The target was an N-acetyltransferase domain-containing protein.

Target sequence: MKIAESERVFIRRFLQQDAQGLLNYLSAPYPACFFDEKLADLEAAVQEARKRSIDATQFALCLQQTGDLIGHLFACDDEEPDARTRNVGWYLNPAYQGHGYAQEAATCLFNYLFREKNVRRIYAYVADDNAGSQRLCQRLGMRLEGCFKEHVSFTDHNGIAIYENTQVYAILQKEWRIS

Starting nanobody binder, numbered sequentially along its chain: EVQLVESGGGLVQAGDSLRLSCTASGRLFSGSLMAWFRQAPGKEREFVSVINFYEGPSDYADSVRGRFSISADSAKNTVYLQMNSLKPEDTAVYYCAVARSGGGYGNGLLNYVDHWGQGTQVTVSS

Folding the sequences together gives this model.
Amino acid sequence: MKIAESERVFIRRFLQQDAQGLLNYLSAPYPACFFDEKLADLEAAVQEARKRSIDATQFALCLQQTGDLIGHLFACDDEEPDARTRNVGWYLNPAYQGHGYAQEAATCLFNYLFREKNVRRIYAYVADDNAGSQRLCQRLGMRLEGCFKEHVSFTDHNGIAIYENTQVYAILQKEWRIS
Amino acid sequence: EVQLVESGGGLVQAGDSLRLSCTASGRLFSGSLMAWFRQAPGKEREFVSVINFYEGPSDYADSVRGRFSISADSAKNTVYLQMNSLKPEDTAVYYCAVARSGGGYGNGLLNYVDHWGQGTQVTVSS
């Protein structure tokens, strides 16, 4: 069942049958902030699809024309004292970049959150090296509210820690404009 | 602080039905999972069923699939476990739990439980 949709994409809950679709774009994820989402094989993808199938914070991003899974979004409040605030994020299969799909998807999600779920504030963490997501936040009308220096760390293939800065973008329900 | 109170346990005969309830007090996050686990005497606690409390997707252990049904009523802050076609091997203490999504699956969800209820006894006689 579609949760929200635009002309070319829709978002829905994940299904256990999404295992191959997840593997297709998470076998070698990029940039570094997504390395922890890597799926090594189909067996890992089956486990992940099953976990996501009951996870209402995760949204499958699909093409209207084919139904193909081309990415995902999330919206969660696990660390929020305010029940009407959501941390959001998105990941688009690199093969589908450059067509405006991420913007359509995020717009659908923001409409759903602000208008149907009565969310008051949405914010996103965006890595310094993720220029695409930085531009997307700007196009969504989000405000840059801060930068956390060396906020997250990753281990490279040599076991060496890599530290990354995190930008924080936000927008309020009262600032959100449809279409 | 979330508190969980189970009710509805009892003694029934094989083939009977029973409905358990679990009422939560306090705030549940939008992605909260509510689950039922059970523990028979001398056995490890095992996964029975899970539901995303607000959105409704659910899953079951294979041993109960098709016989048990989990549901949620967010207006009453309550989750239910409808247990049909009960068997003697279903005899256990049933525990309600609140867990974070994304961390585990089935028995693996045990490592991500934030809150447990005190349990309610279900006894199925032959």
């Amino acid at each position: 069942m579609k949760i929200a949709e635009s002309e070319r994409v829709f978002i829905r809950r994940f299904l256990q049958q999404d295992a191959q679709g997840l593997l297709n774009y998470l076998s070698a994820p990029y940039p570094a902030c997504f390395f922890d989402e890597k799926l090594a094989d189909l067996e890992a993808a089956v486990q992940e699809a099953r976990k996501r199938s009951i996870d209402a914070t995760q949204f499958a991003l699909c093409l209207q024309q084919t139904g193909d899974l081309i990415g995902h979004l999330f919206a969660c409040d696990d660390e929020e004292p305010d029940a009407r605030t959501r941390n959001v994020g998105w990941y688009l299969n690199p093969a589908y970049q450059g067509h405006g799909y991420a913007q359509e998807a995020a717009t659908c999600l923001f409409n759903y959150l602000f208008r149907e779920k009565n969310v008051r504030r949405i914010y996103a963490y965006v890595a310094d090296d993720n220029a695409g997501s930085q531009r997307l936040c700007q196009r969504l009308g989000m405000r840059l509210e801060g930068c956390f220096k060396e906020h997250v760390s990753f281990t490279d293939h040599n076991g060496i820690a890599i530290y990354e800065n995190t930008q924080v973008y936000a927008i309020l329900q009262k600032e959100w404009r449809i279409s | 602080e979330v508190q969980l109170v189970e009710s509805g346990g009892g003694l029934v005969q094989a083939g009977d039905s029973l409905r358990l309830s679990c009422t939560a007090s306090g705030r549940l996050f939008s992605g909260s999972l509510m689950a039922w686990f059970r523990q028979a005497p001398g056995k490890e606690r095992e996964f029975v069923s899970v539901i995303n409390f607000y959105e409704g997707p659910s899953d079951y252990a294979d041993s109960v699939r098709g016989r048990f049904s989990i549901s949620a009523d967010s207006a009453k802050n309550t989750v239910y476990l409808q247990m049909n076609s009960l068997k003697p091997e279903d005899t256990a203490v049933y525990y309600c739990a609140v867990a974070r999504s994304g961390g585990g699956y089935g028995n693996g969800l045990l490592n991500y439980v934030d809150h447990w209820g005190q349990g309610t006894q279900v006894t199925v006689s032959s």

All structures and effects on binding described here were inferred by computation, and none was measured.

Round 1 changed the binder's Phe29 to Gly, in CDR1, and predicted binding stayed about the same. The ring had rested against the target's Asp77 and Asp78, whereas glycine made no lasting contact. The binder's Arg27 also lost its salt bridge to target Asp77 and its hydrogen bonds to the backbone of target Glu80 and Pro81. New polar contacts from binder Tyr60 and Asp62 to target Arg50 may have offset these losses. The starting design remained the running best.

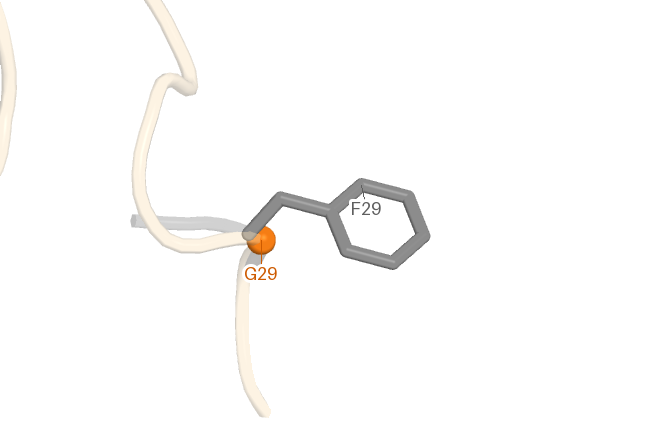
Phe29 to Gly, with the old binder laid onto the new pose and no target residue near enough to draw; close-ups show old side chains in gray, new ones in orange and target residues in blue. These views use one predicted model apiece and draw its polar contacts as dashes; some don't hold up in repeat predictions, and the text doesn't count them.

In round 2, changing Gly104 to Arg in CDR3 was predicted to diminish binding greatly. The glycine had only grazed the target's Lys51, and the variant could not be placed reliably on the target. A long, positive side chain near a lysine may have brought both crowding and repulsion, though without a dependable structure this remained a guess. Gly104 stayed.

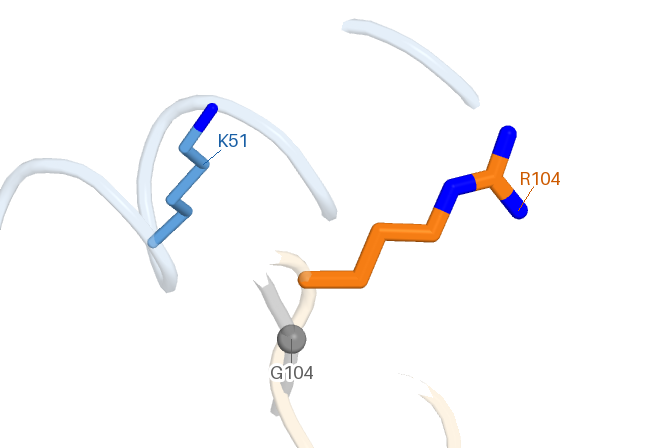
Gly104 to Arg, shown with the target's Lys51.

Round 3 tried Asn52 to Lys in CDR2, and the variant was predicted to bind far more weakly than the running best. The asparagine had formed a hydrogen bond to the backbone of target Ile54; with lysine, no trustworthy binding arrangement emerged. A backbone partner demands a particular distance and angle, which the short amide probably met and the longer, charged lysine could not. The change was dropped.

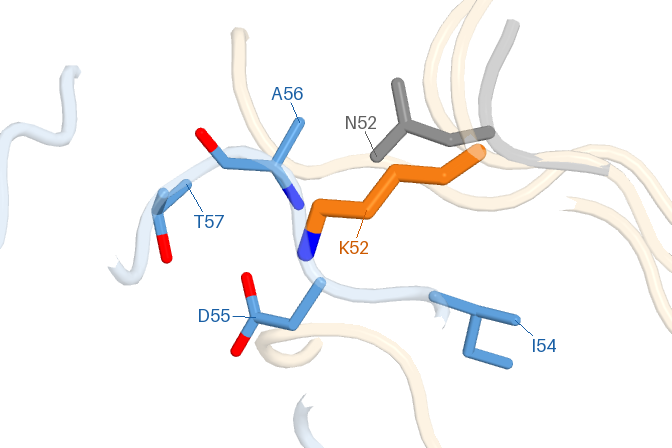
Asn52 to Lys, with the variant laid onto the earlier pose beside target Ile54, Asp55, Ala56 and Thr57.

Phe29 to Met, in round 4, scored about level with the running best. Methionine did not keep the ring's contacts with target Asp77 and Asp78, and the binder's Arg27 again lost its salt bridge and hydrogen bonds. This suggested that these CDR1 contacts contributed little in the starting design, which was retained.

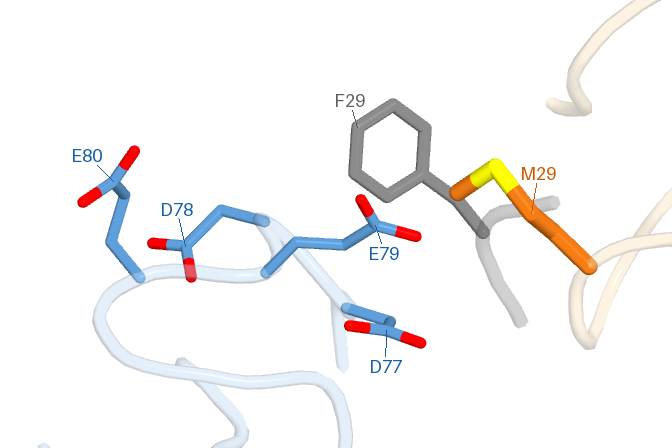
Phe29 to Met, near the target loop from Asp77 to Glu80.

Round 5 changed Ser101 to Tyr in CDR3, giving what was expected to be a weaker binder. Serine had sat against the target's Asp55 and hydrogen-bonded to it, while the tyrosine variant's placement was uncertain. Both side chains carry a hydroxyl, but tyrosine holds it at the far end of a rigid ring, which may not have fitted there. The running best was unchanged.

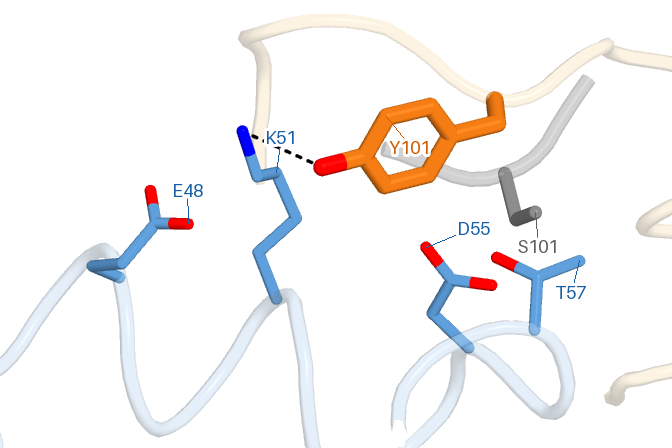
Ser101 to Tyr, with target Glu48, Lys51, Asp55 and Thr57.

In round 6, Gly102 to Arg in CDR3 left predicted binding essentially unchanged. The glycine's backbone hydrogen bond to target Lys51 gave way to glancing contacts with a broad patch that included target Asp55, Phe74 and Asp78, and binder Ser101 no longer pressed against Asp55. Although acidic residues lay nearby, the arginine formed no salt bridge, and it was not adopted.

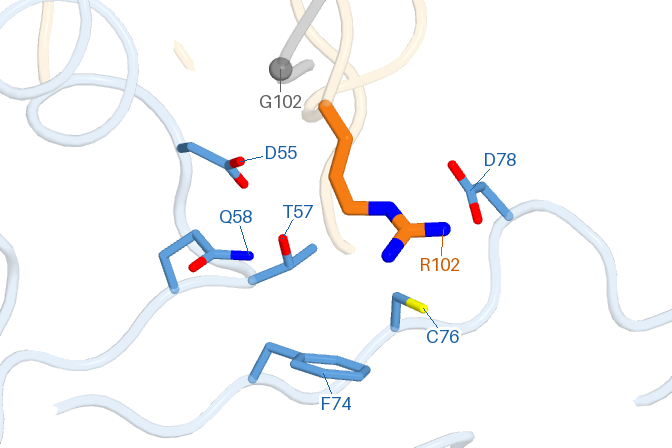
Gly102 to Arg, with target Asp55, Thr57, Gln58, Phe74, Cys76 and Asp78.

Round 7 combined Gly31 to Ser in CDR1 with Ser101 to Lys in CDR3, and the pair was predicted to boost binding. Ser31, like the glycine before it, only brushed the target around Thr57 and Asp77. Lys101 gave up serine's hydrogen bond but lay along target Asp55, Thr57 and Cys76 and reached Asp78, forming a salt bridge. Elsewhere, binder Leu33 and Glu55 lost their packing against target Ile54 and Arg13, respectively, and binder Gly102 lost its backbone hydrogen bond. The lysine's reach and charge offered a plausible explanation, but neither change could be credited alone. Both entered the running best.

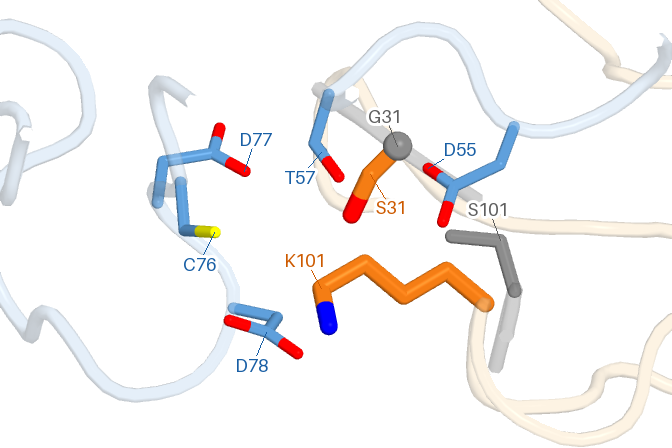
Gly31 to Ser and Ser101 to Lys, with target Asp55, Thr57, Cys76, Asp77 and Asp78.

Round 8 changed Lys101 to Gly, and this variant scored below the new running best. Removing the side chain removed the salt bridge and the packing, leaving only a faint touch on target Asp55. A new contact between binder Tyr105 and target Gln47 apparently did not compensate. Because Ser31 was present in both designs, the comparison suggested that the side chain at position 101 mattered, and lysine was kept.

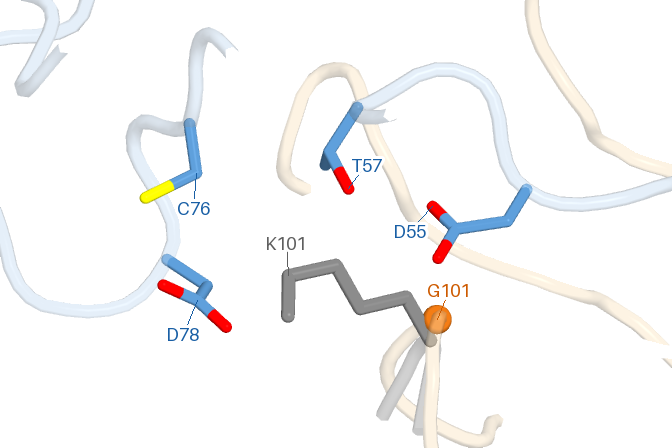
Lys101 to Gly, beside target Asp55, Thr57, Cys76 and Asp78.

With Lys101 to Pro, in round 9, the nanobody was predicted to bind more tightly. Proline kept only the contact with target Thr57, so the salt bridge to Asp78 was evidently dispensable, and the contacts alone did not explain the gain. Proline's ring restricts its own backbone, and it may have held CDR3 in a shape suited to the target. That reading also fitted the poorer showing of flexible glycine. Pro101 was carried forward alongside Ser31.

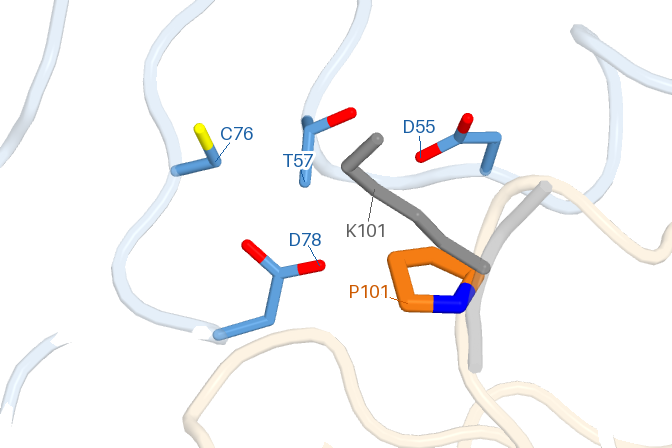
Lys101 to Pro, beside target Asp55, Thr57, Cys76 and Asp78.

Round 10 changed Gly102 to Tyr, and the result was expected to be a much weaker binder. Glycine had only skimmed target Lys51 and Asp55, while tyrosine made a backbone hydrogen bond to Lys51. The binder also gained a salt bridge from Arg100 to target Asp78, and its Leu33 and Tyr105 met target Ile54. These added contacts did not account for the outcome. Since arginine had been tolerated here earlier, the cost may have come from the aromatic ring, or from losing glycine's flexibility next to the new proline. Gly102 was retained.

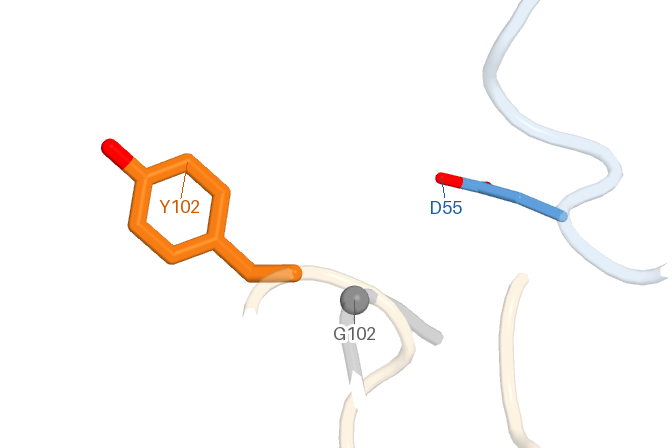
Gly102 to Tyr, shown with the target's Asp55.

In round 11, the CDR2 change Pro57 to Met yielded a design predicted to bind better. Proline had contacted only target Ile54, whereas methionine spread across Ser53, Ile54 and Ala56. Its long, pliable, nonpolar side chain probably covered this small hydrophobic patch more fully. Hydrogen bonds also appeared from binder Ser30 to target Arg86, from binder Ser31 to target Asp77, and from the backbone of binder Tyr60 to target Arg50, so some of the benefit may have been indirect. This became the running best.

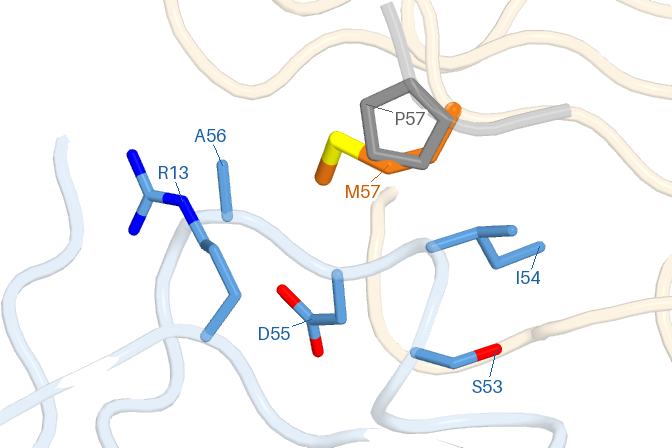
Pro57 to Met, with target Arg13 and the stretch from Ser53 to Ala56.

Round 12 tried Phe29 to His, which made no appreciable difference to predicted binding. Histidine preserved the packing against target Asp77 and Asp78 and added a hydrogen bond to the backbone of Asp77, while binder Arg27 lost its bond to the backbone of target Glu80. The exchange seemed roughly even, and Phe29 stayed.

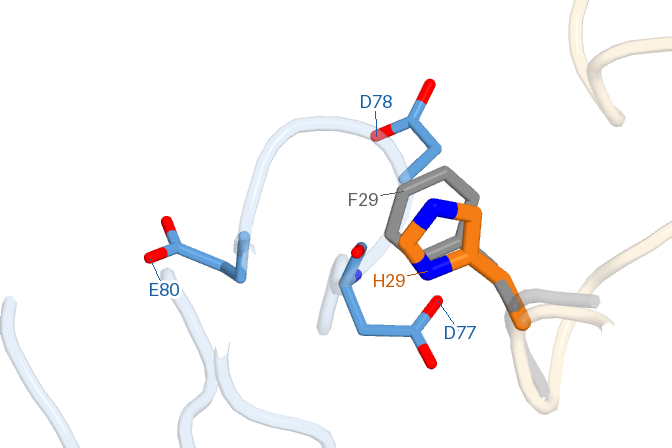
Phe29 to His, near target Asp77, Asp78 and Glu80.

Ser30 to Trp in CDR1, tested in round 13, scored above the running best. Serine's side-chain hydrogen bonds to target Asp77 and Arg86 disappeared, but the backbone bond to Asp77 survived, and the indole ring settled against target Ala56, Thr57 and Asp77. The binder's Glu55 also gained a salt bridge to target Lys117. Burying a broad ring was probably worth more than hydroxyl bonds that had to compete with water. Trp30 joined the running best.

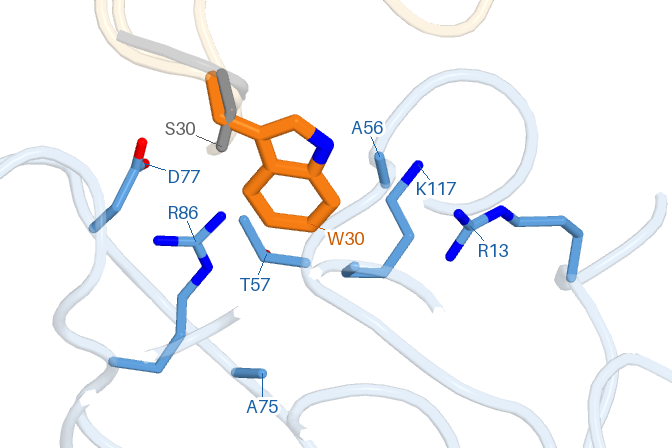
Ser30 to Trp, with target Arg13, Ala56, Thr57, Ala75, Asp77, Arg86 and Lys117.

Round 14 changed Phe29 to Leu, and the variant was predicted to bind about as well as the running best. Leucine lay against target Asp77 and Asp78, as the ring had, and also reached Glu79, while binder Met57 slipped away from target Ser53. An aromatic ring therefore seemed unnecessary here, but leucine offered no clear advantage and was not kept.

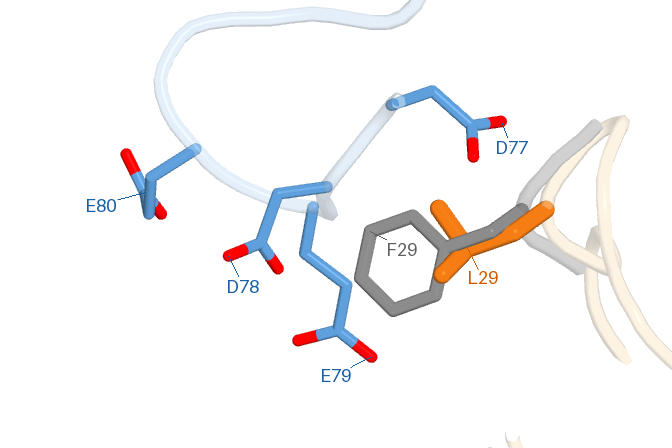
Phe29 to Leu, along target Asp77, Asp78, Glu79 and Glu80.

Round 15 returned to Phe29 to Gly, which was predicted to diminish binding. Glycine again lost hold of target Asp77 and Asp78, and now binder Trp30 and Ser31 lost their backbone hydrogen bonds to Asp77 too, while binder Met57 left target Ser53. There were gains, including hydrogen bonds from the Trp30 side chain to Asp77 and from binder Asp59 to target Gln16, but they seemingly fell short. The same change had been neutral in round 1, which suggested that the remodelled CDR1 had come to depend on a side chain at position 29 for support. Phe29 remained.

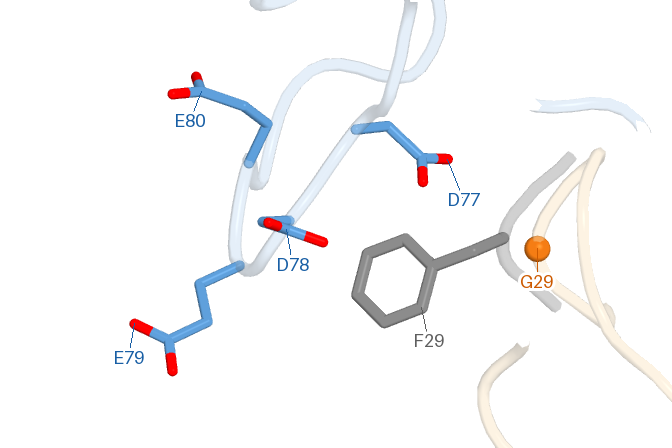
Phe29 to Gly, along target Asp77, Asp78, Glu79 and Glu80.

In round 16, Val50 to Met in CDR2 produced a variant predicted to bind worse. Both side chains touched target Ile54, but with methionine, binder Asn52 lost its hydrogen bond to that residue's backbone. Binder Met57 also lost contact with target Ser53, and binder Tyr60 lost its backbone bond to target Arg50. The longer side chain may have wedged the surfaces apart where compact valine let them close. The change was discarded.

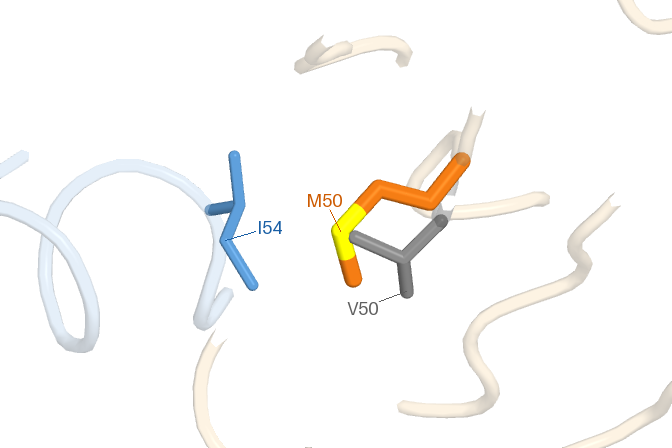
Val50 to Met, shown with the target's Ile54.

The best design overall was the one from round 13, which was expected to be a far stronger binder than the starting nanobody. Its net changes were Ser30 to Trp, Gly31 to Ser, Pro57 to Met and Ser101 to Pro.

Final sequence: EVQLVESGGGLVQAGDSLRLSCTASGRLFWSSLMAWFRQAPGKEREFVSVINFYEGMSDYADSVRGRFSISADSAKNTVYLQMNSLKPEDTAVYYCAVARPGGGYGNGLLNYVDHWGQGTQVTVSS

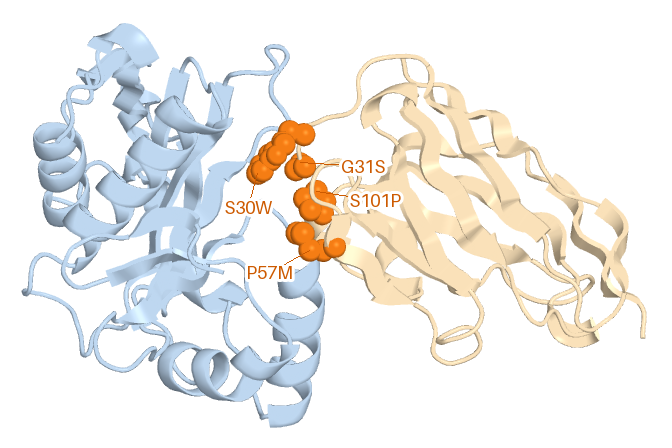
The whole final complex, with the target in pale blue, the binder in pale orange and the side chains that differ from the start as orange spheres.

The predictions favored a binder that covered the target from Ser53 to Thr57 with well-fitted, largely nonpolar side chains: a broad aromatic at binder position 30, a flexible hydrophobic residue at 57, compact valine at 50 and proline at 101. Hydrogen bonds framed this patch, from binder Asn52 to the backbone of target Ile54, and from the CDR1 backbone and Ser31 hydroxyl to target Asp77. Binder position 29 needed some bulk in the later designs, with Phe, His and Leu serving about equally. Further out, binder Glu55 paired with target Arg13 and Lys117, binder Asp59 and Tyr60 engaged target Arg50, and binder Tyr105 lay on Arg50 and Lys51, although these positions were never varied.

In the binder, the predictions disfavored lysine at 52, methionine at 50, tyrosine or glycine at 101, tyrosine at 102 beside the proline, arginine at 104, and glycine at 29 once CDR1 had been remodelled. On the whole, they favored added bulk where it extended the packing and left the neighboring backbone hydrogen bonds intact.